Edits to a minibinder against a DUF600 domain-containing protein from Acetobacteraceae

Target sequence: MNNAAPPGSKAILNAIAELVLIAVPEEEEETCRAIEMHMAFTGNVELGDTNVYFGFDYETQEGEKVNFSPFEDESTEGHIRYLHDLQHELLELRAAFWRENPARDQPVWTGLTLRVEMAEGSFSVDFDY

Starting minibinder, 70 residues: MTEKEKAKLIISKLPPRTKKQVYDVLSELTPDAEVKMVVSEYMGKNYVNMMIKQEIGGKLIHEEVIIEIR

Predicted starting complex, target first:
């Protein structure tokens, strides 16, 4: 199945992926295989409501996923603010995508999982519809 | 000022629709959930960011909710 990214999203998602790559807790860096950011969009899109839930997991070399909060200390406060700016931009892109489909015959994505592989530094995104 | 007091202050200033959205999120949390709330601005729009930490089934869950203020 072809999961092409929505138009205009690639630069935003790439910037998010770069932040996600460095989000892992320092004490977990050597055991972490991948980091995932999950976003779920809820609320009434017909009314323009923007309710977004998101969270982070790191994956151990054994495949266990552990939820964590990135950028919690003072030295990384600028990173979390930049991440929030990128997430806000992604929300605006989703809202624009929805508005540009007046017939409402194309699904608007309801979530995504962005995954960064630590060994390759590569990322992938799966969109939920 | 505590995080709870800061959150109450922020909520008190929200428009009715946004206040309802925030309360809907809060209503789903465990009683001992920790919530930090900040207001942010991006490209002329304002948002409430809710940073939530709670324990569910013995697991610590971190979650963030973004709500546009309108």
């Amino acid at each position: 199945m072809n999961n092409a990214a929505p138009p205009g999203s690639k630069a935003i998602l790439n910037a998010i992926a770069e932040l996600v790559l460095i989000a892992v807790p320092e004490e977990e860096e050597e055991t972490c295989r991948a980091i995932e950011m999950h976003m779920a969009f809820t609320g009434n899109v017909e009314l323009g409501d923007t309710n977004v839930y998101f969270g982070f997991d790191y994956e151990t070399q054994e495949g266990e996923k552990v939820n964590f909060s990135p950028f919690e200390d003072e030295s990384t406060e600028g990173h979390i603010r930049y991440l929030h700016d990128l997430q806000h931009e992604l929300l605006e892109l989703r809202a624009a995508f929805w508005r540009e489909n007046p017939a409402r015959d194309q699904p608007v994505w309801t979530g995504l999982t962005l995954r960064v592989e630590m060994a390759e530094g590569s990322f992938s995104v799966d969109f939920d519809y | 000022m505590t995080e709870k007091e800061k959150a109450k202050l922020i909520i008190s200033k929200l428009p009715p629709r946004t206040k309802k959205q925030v309360y809907d999120v809060l209503s789903e949390l465990t009683p001992d959930a920790e919530v930090k709330m900040v207001v942010s601005e991006y490209m002329g729009k304002n948002y409430v960011n809710m940073m939530i930490k709670q324990e569910i089934g013995g697991k610590l869950i971190h979650e963030e909710v973004i709500i546009e203020i309108r």

The site on this DUF600 protein combines an exposed strand edge, nearby loops and a helix. The binder's third strand pairs with that edge through backbone hydrogen bonds, from Glu64 to target Phe54 and from Ile66 to target Val52. Its first two strands meet the target helix between His84 and Glu92, and its second helix reaches the target loop at Asp49 and Asn51.

All structures and binding effects here are computed, and none is measured. Each mutant is made from, and compared with, the best design so far, called the template.

Versus the template, the mutant with Arg17Lys and Leu60Glu is predicted to bind about equally well. In the binder's second helix, lysine keeps the positive charge and the salt bridge that arginine makes with target Asp49. Position 60, in the third strand, only grazes target Asn67 as either leucine or glutamate. Neither edit is kept.

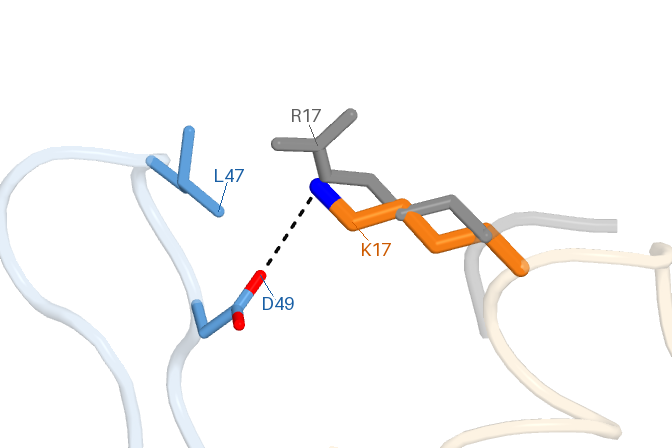
Arg17Lys beside target Leu47 and Asp49, with the old side chain gray, the new one orange and target residues blue. Only one of the repeated predictions is pictured each time, with dashes for its possible hydrogen bonds; the text follows the consensus of the predictions, so the two can differ.

With Tyr42Ala and Glu64Pro, predicted binding worsens greatly, and both edits are dropped. In the template, binder Tyr42 rests against target Asp85, His88 and Glu89, while binder Glu64 pairs with target Phe54 and hydrogen-bonds to His84. The mutant cannot be placed reliably on the target. Proline lacks a backbone NH and fits strands poorly, so broken pairing is a likely cause, though the edits are not tested separately.

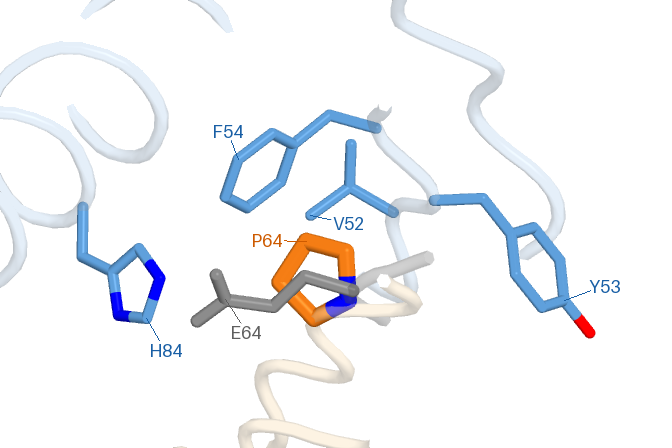
Glu64Pro with target Val52, Tyr53, Phe54 and His84.

The mutant carrying Glu41His and Tyr42His is compared with the template, and its predicted binding is about equivalent. In the binder's first strand, His42 reproduces the tyrosine's packing against target Asp85, His88 and Glu89 and its hydrogen bond to Glu89, one polar ring standing in for another. Binder position 41 loses only a marginal contact with target Asp85. The template stays.

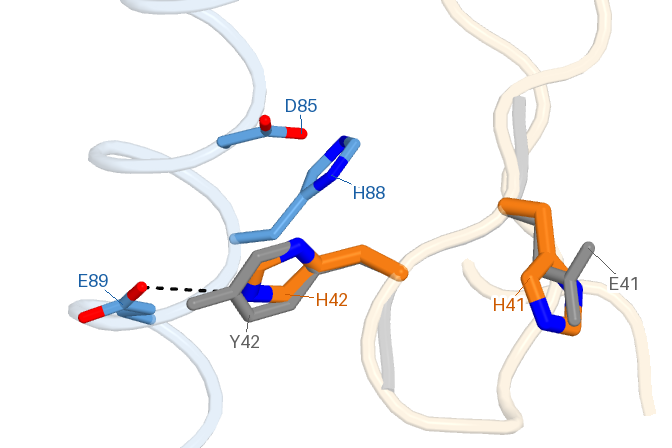
Tyr42His and Glu41His with target Asp85, His88 and Glu89.

Against the template, Ala7Met with Arg17Asp is expected to bind about as well and is not adopted. Position 7, in the binder's first helix, has no stable target contact before or after. Reversing the charge at 17 removes the salt bridge to target Asp49, and binder Ile66 also loses contact with target Leu91. That bridge appears to contribute little.

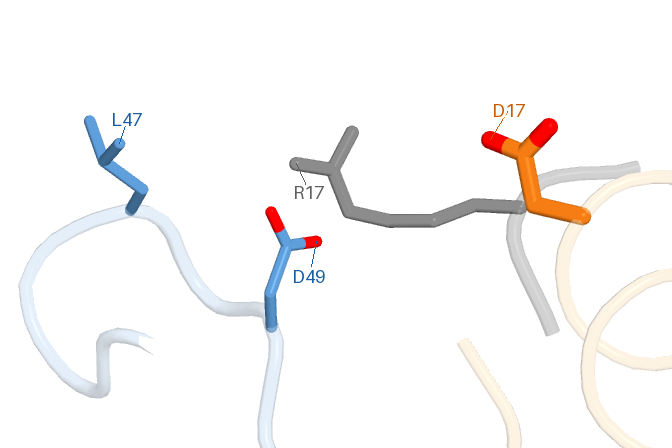
Arg17Asp with target Leu47 and Asp49.

For Tyr47Gln and His62Leu, the prediction is that binding worsens, so neither is kept. Tyr47, in the binder's second strand, lies against target His88 and hydrogen-bonds to Glu92. His62, in the third, bonds through the backbone to target Asn67 and touches Phe68 and Ser69. The mutant has no dependable bound model, so the loss could come from either site or both.

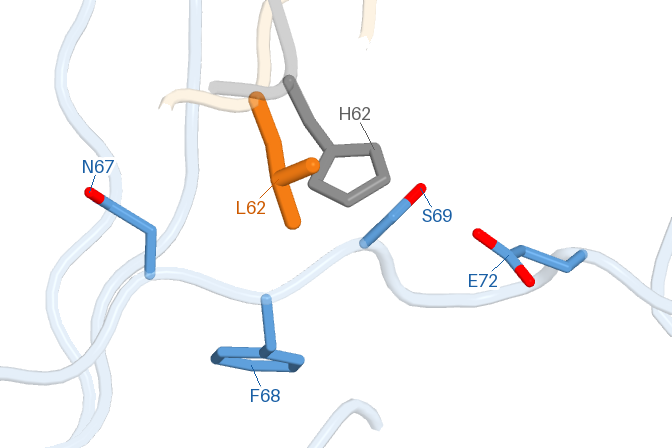
His62Leu with target Asn67, Phe68, Ser69 and Glu72.

Set beside the template, the Arg17Trp and Tyr47Glu mutant has weaker computed binding and is discarded. Its placement is too uncertain to give new contacts. Tryptophan cannot form the salt bridge to target Asp49, but losing that bridge is tolerated with Asp17. Suspicion therefore leans toward binder Glu47, which removes a ring from target His88 and could bring negative charge near target Glu92.

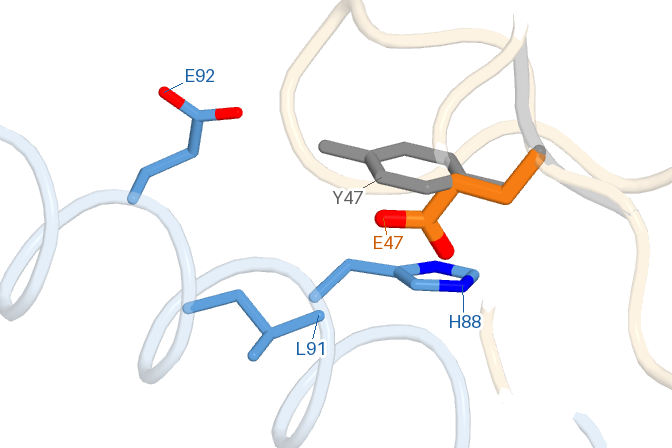
Tyr47Glu, laid onto the earlier design's pose, with target His88, Leu91 and Glu92.

Relative to the template, Tyr42Lys with Val65Phe is predicted to bind about the same. Binder Lys42 retains contact with target His88 but gives up Asp85 and Glu89, and Phe65 lies against target Tyr53 as valine does. Elsewhere, binder Lys53 gains a salt bridge to target Glu72, and binder Glu68 a hydrogen bond to target Thr50. Gains and losses may offset each other, and the template is unchanged.

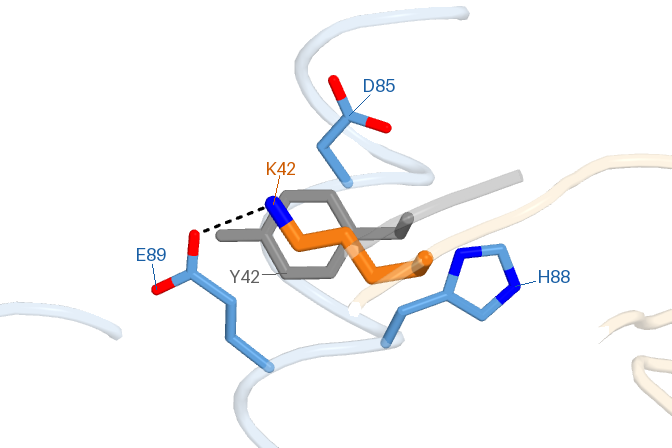
Tyr42Lys with target Asp85, His88 and Glu89.

When Tyr42Gly and Lys45Met are introduced, modelled binding holds. Binder Gly42 only brushes target His88, and Met45 loses the lysine's salt bridge to target Glu92, while binder Met43 picks up contact with target Glu89. Neither original side chain seems essential, which points further toward proline as the trouble in the Tyr42Ala and Glu64Pro mutant. These edits are not carried forward.

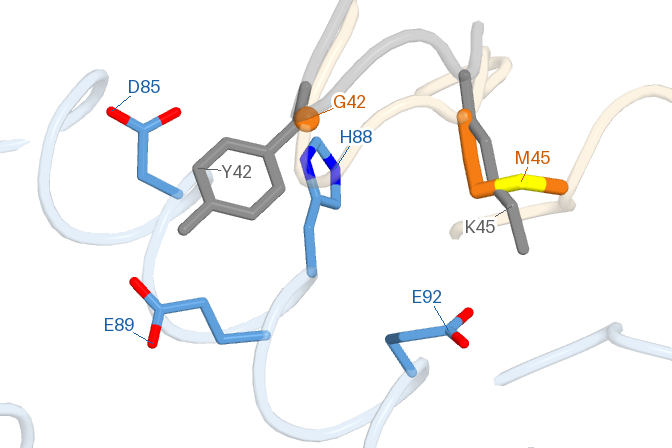
Tyr42Gly and Lys45Met with target Asp85, His88, Glu89 and Glu92.

The Tyr23Leu and His62Lys mutant is weighed against the template, and its predicted binding is better. Binder Lys62 keeps the backbone hydrogen bond to target Asn67 and the contact with Ser69, leaves Phe68, and forms a salt bridge with Glu72. A long, positive side chain reaching that acid plausibly explains the gain. Position 23, in the binder's second helix, has no stable target contact either way, though an indirect effect is possible. Both edits enter the template.

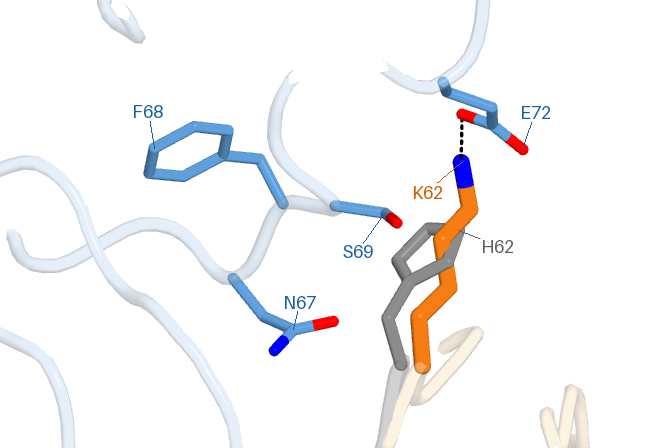
His62Lys with target Asn67, Phe68, Ser69 and Glu72.

Versus this template, Lys53Gln with Arg70Gln is predicted to bind worse and is dropped. The binder's terminal Arg70 hydrogen-bonds to the backbone of target Leu47 and Gly48, whereas glutamine only skims Gly48 and Thr50. Binder position 53 loses a faint contact with target Glu72. Arginine's reach and multiple donors probably suit this loop, but both edits also remove positive charge near an acidic surface.

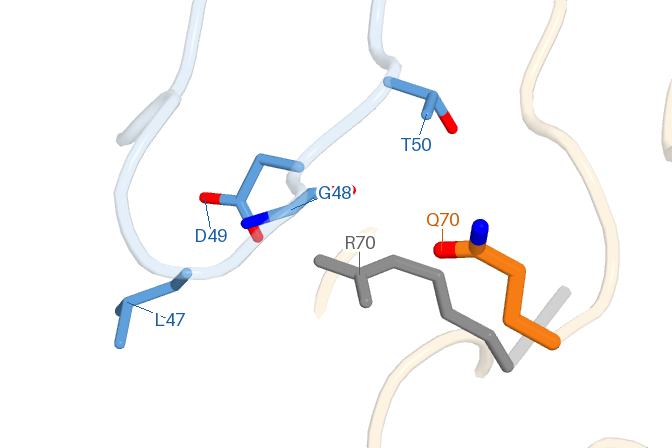
Arg70Gln with target Leu47, Gly48, Asp49 and Thr50.

With Glu28Tyr and Ile66Tyr, computed binding worsens, and the template stands. Binder Tyr66 keeps the strand pairing with target Val52 but trades contact with Leu91 for packing and a hydrogen bond at His84. Nearby, binder Tyr42 moves from target Glu89 to His84, and binder Glu64 loses its packing on that histidine, suggesting that the larger ring crowds its neighbours. Binder position 28 also loses a slight contact with target Tyr53.

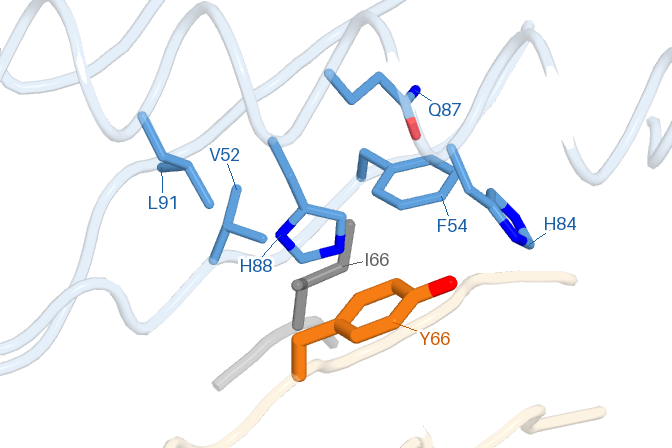
Ile66Tyr with target Val52, Phe54, His84, Gln87, His88 and Leu91.

The Lys62Asn and Glu64Asn mutant, compared with the template, has poorer predicted binding and is not kept. Both asparagines preserve the backbone bonds and add a hydrogen bond, to target Asn67 and the Phe54 backbone respectively. However, binder position 62 loses its salt bridge to target Glu72, and position 64 its hydrogen bond and packing with target His84. The added bonds apparently do not repay those losses.

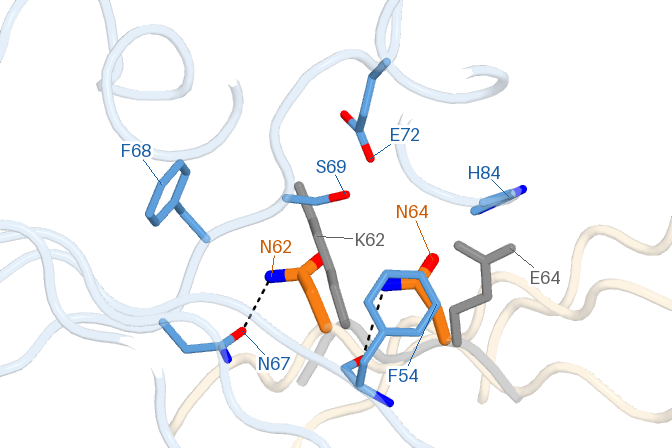
Lys62Asn and Glu64Asn with target Phe54, Asn67, Phe68, Ser69, Glu72 and His84.

Against the template, Leu60Glu with Glu64Tyr is predicted to bind far better, and both edits are adopted. Binder Tyr64 still pairs with target Phe54, but its side chain leaves His84 to sit among Phe54, Phe56, Ser69, Pro70, His79 and Leu83, hydrogen-bonding to Ser69. The binder shifts: its Lys36, Val38 and Ser40 now meet target Thr76, Ile80 and His84, while its Tyr42 releases target Asp85 and Glu89. Binder Glu60 still hardly touches target Asn67, and the same edit shows no benefit alongside Arg17Lys, so the ring filling this largely nonpolar pocket is the likelier cause.

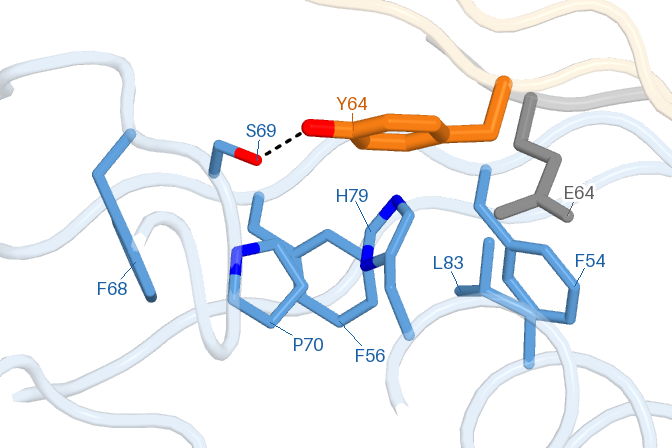
Glu64Tyr with target Phe54, Phe56, Phe68, Ser69, Pro70, His79 and Leu83.

For Asn49Met and Glu60Ala, predicted binding falls sharply, and neither is kept. In the binder's second strand, Asn49 touches target Ile80 and hydrogen-bonds to His84. Methionine contacts Ile80, Leu83 and His84 without that bond. The hydrogen bonds from binder Lys36 to target Thr76 and from binder Glu63 to target Tyr53 also disappear. Position 60 remains peripheral, so a bulkier residue at 49 may be unsettling the sheet's fit against the helix.

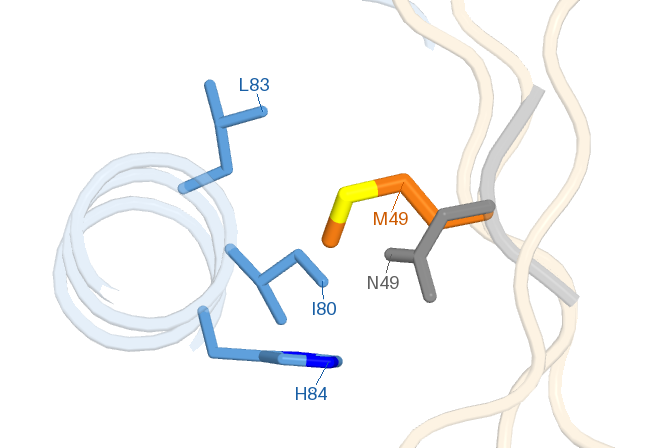
Asn49Met with target Ile80, Leu83 and His84.

The Lys62His and Glu63Arg mutant is set against the template, and its expected binding is about equivalent. Binder His62 keeps the backbone bond to target Asn67 but loses the Glu72 salt bridge. Binder Arg63 lies against target Tyr53 without the glutamate's hydrogen bond. The contacts do not explain why these losses cost so little, but the bridge seems dispensable here. The template is retained.

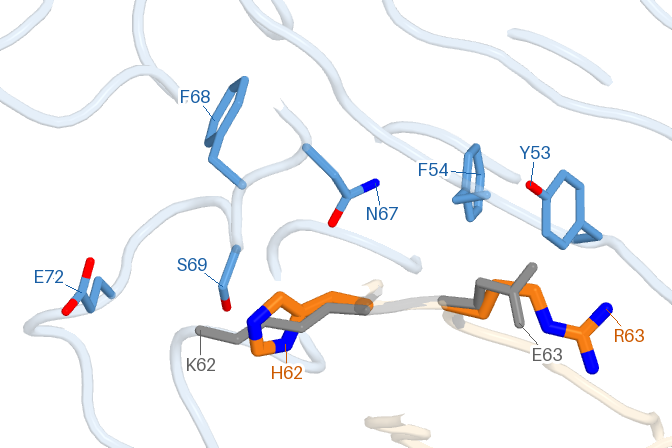
Lys62His and Glu63Arg with target Tyr53, Phe54, Asn67, Phe68, Ser69 and Glu72.

Versus the template, Ile61Arg with Tyr64Asp is predicted to bind better, and both edits are carried forward. Where binder Ile61 only grazes target Asn67, arginine packs against it and forms a salt bridge with target Asp57. Binder Asp64 gives up most of the ring's packing but keeps the pairing with target Phe54, touches Leu83 and hydrogen-bonds to His79. Binder Tyr42 and Ile66 gain contact with target Asp85 and Phe54 respectively, while binder Asn49 loses its bond to target His84. The new polar contacts may outweigh the lost packing, though aspartate alone is not shown to improve on tyrosine.

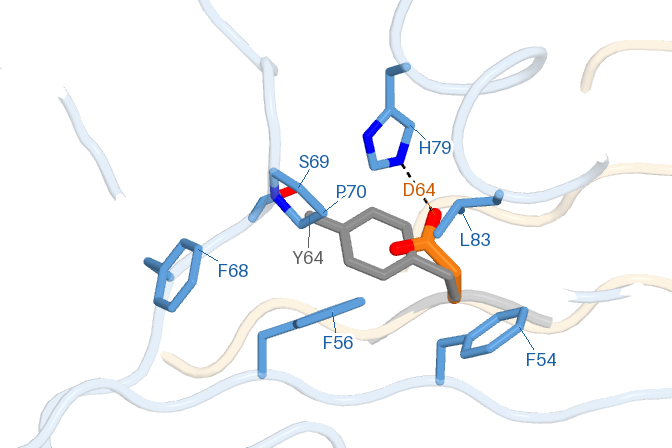
Tyr64Asp with target Phe54, Phe56, Phe68, Ser69, Pro70, His79 and Leu83.

With Asn49Ile and Ile67Asn, modelled binding worsens greatly, and both are dropped. Binder position 49 moves its contact from target Ile80 to His84, and position 67 exchanges packing on target Asn51 for hydrogen bonds to Asn51 and the Thr50 backbone. Binder Ser40 and Gln21 lose their bonds to target His84 and Asn51 respectively, so each new side chain may be displacing an existing partner.

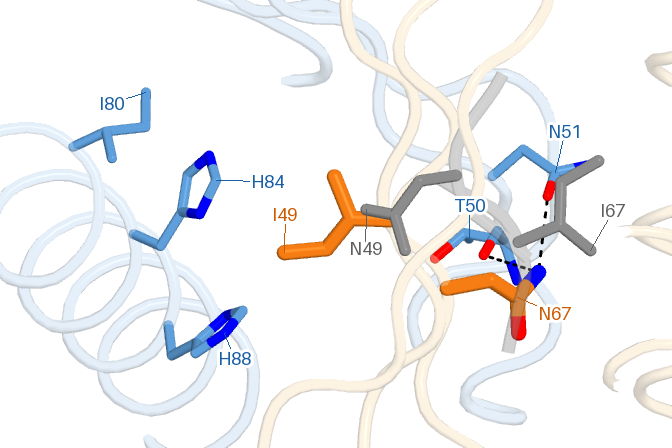
Asn49Ile and Ile67Asn with target Thr50, Asn51, Ile80, His84 and His88.

The best design carries Tyr23Leu, Leu60Glu, Ile61Arg, His62Lys and Glu64Asp relative to the start. It is predicted to bind far better than the starting design, with a confidently modelled interface.

Final sequence: MTEKEKAKLIISKLPPRTKKQVLDVLSELTPDAEVKMVVSEYMGKNYVNMMIKQEIGGKERKEDVIIEIR

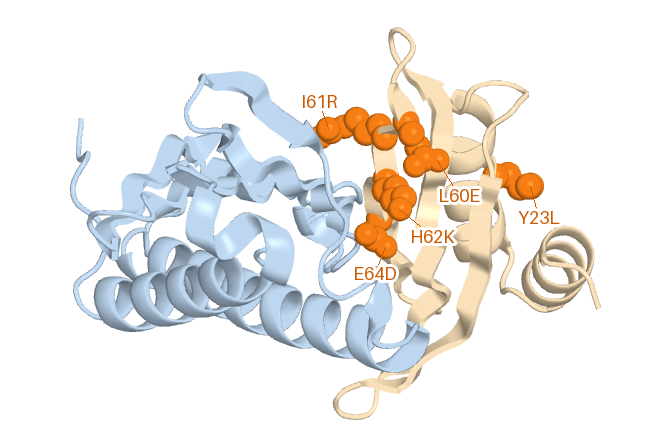
The whole final complex, with the target pale blue, the binder pale orange and side chains that differ from the start as orange spheres.

For this target, the predictions favor a binder strand whose positions 62, 64 and 66 make backbone hydrogen bonds to target Asn67, Phe54 and Val52. Position 64 does best in designs where it reaches target His79 and Leu83, as either tyrosine or aspartate, and position 66 appears to suit a compact hydrophobic residue such as isoleucine. Long, positive side chains are favored at binder positions 61, 62 and 70, facing target Asp57, Glu72 and the Leu47 to Asp49 loop, although histidine can serve at 62. Against the target helix, the favored designs keep an aromatic Tyr47 and a small, polar Asn49. Binder positions 17, 42 and 45 tolerate considerable change, at least in the starting pose.

The predictions disfavor proline in the pairing strand, larger hydrophobic residues at 49, tyrosine at 66, asparagine at 67 or at both 62 and 64, and loss of Tyr47 or Arg70. Each of these cautions comes from paired edits, so the blame on any single position remains an inference.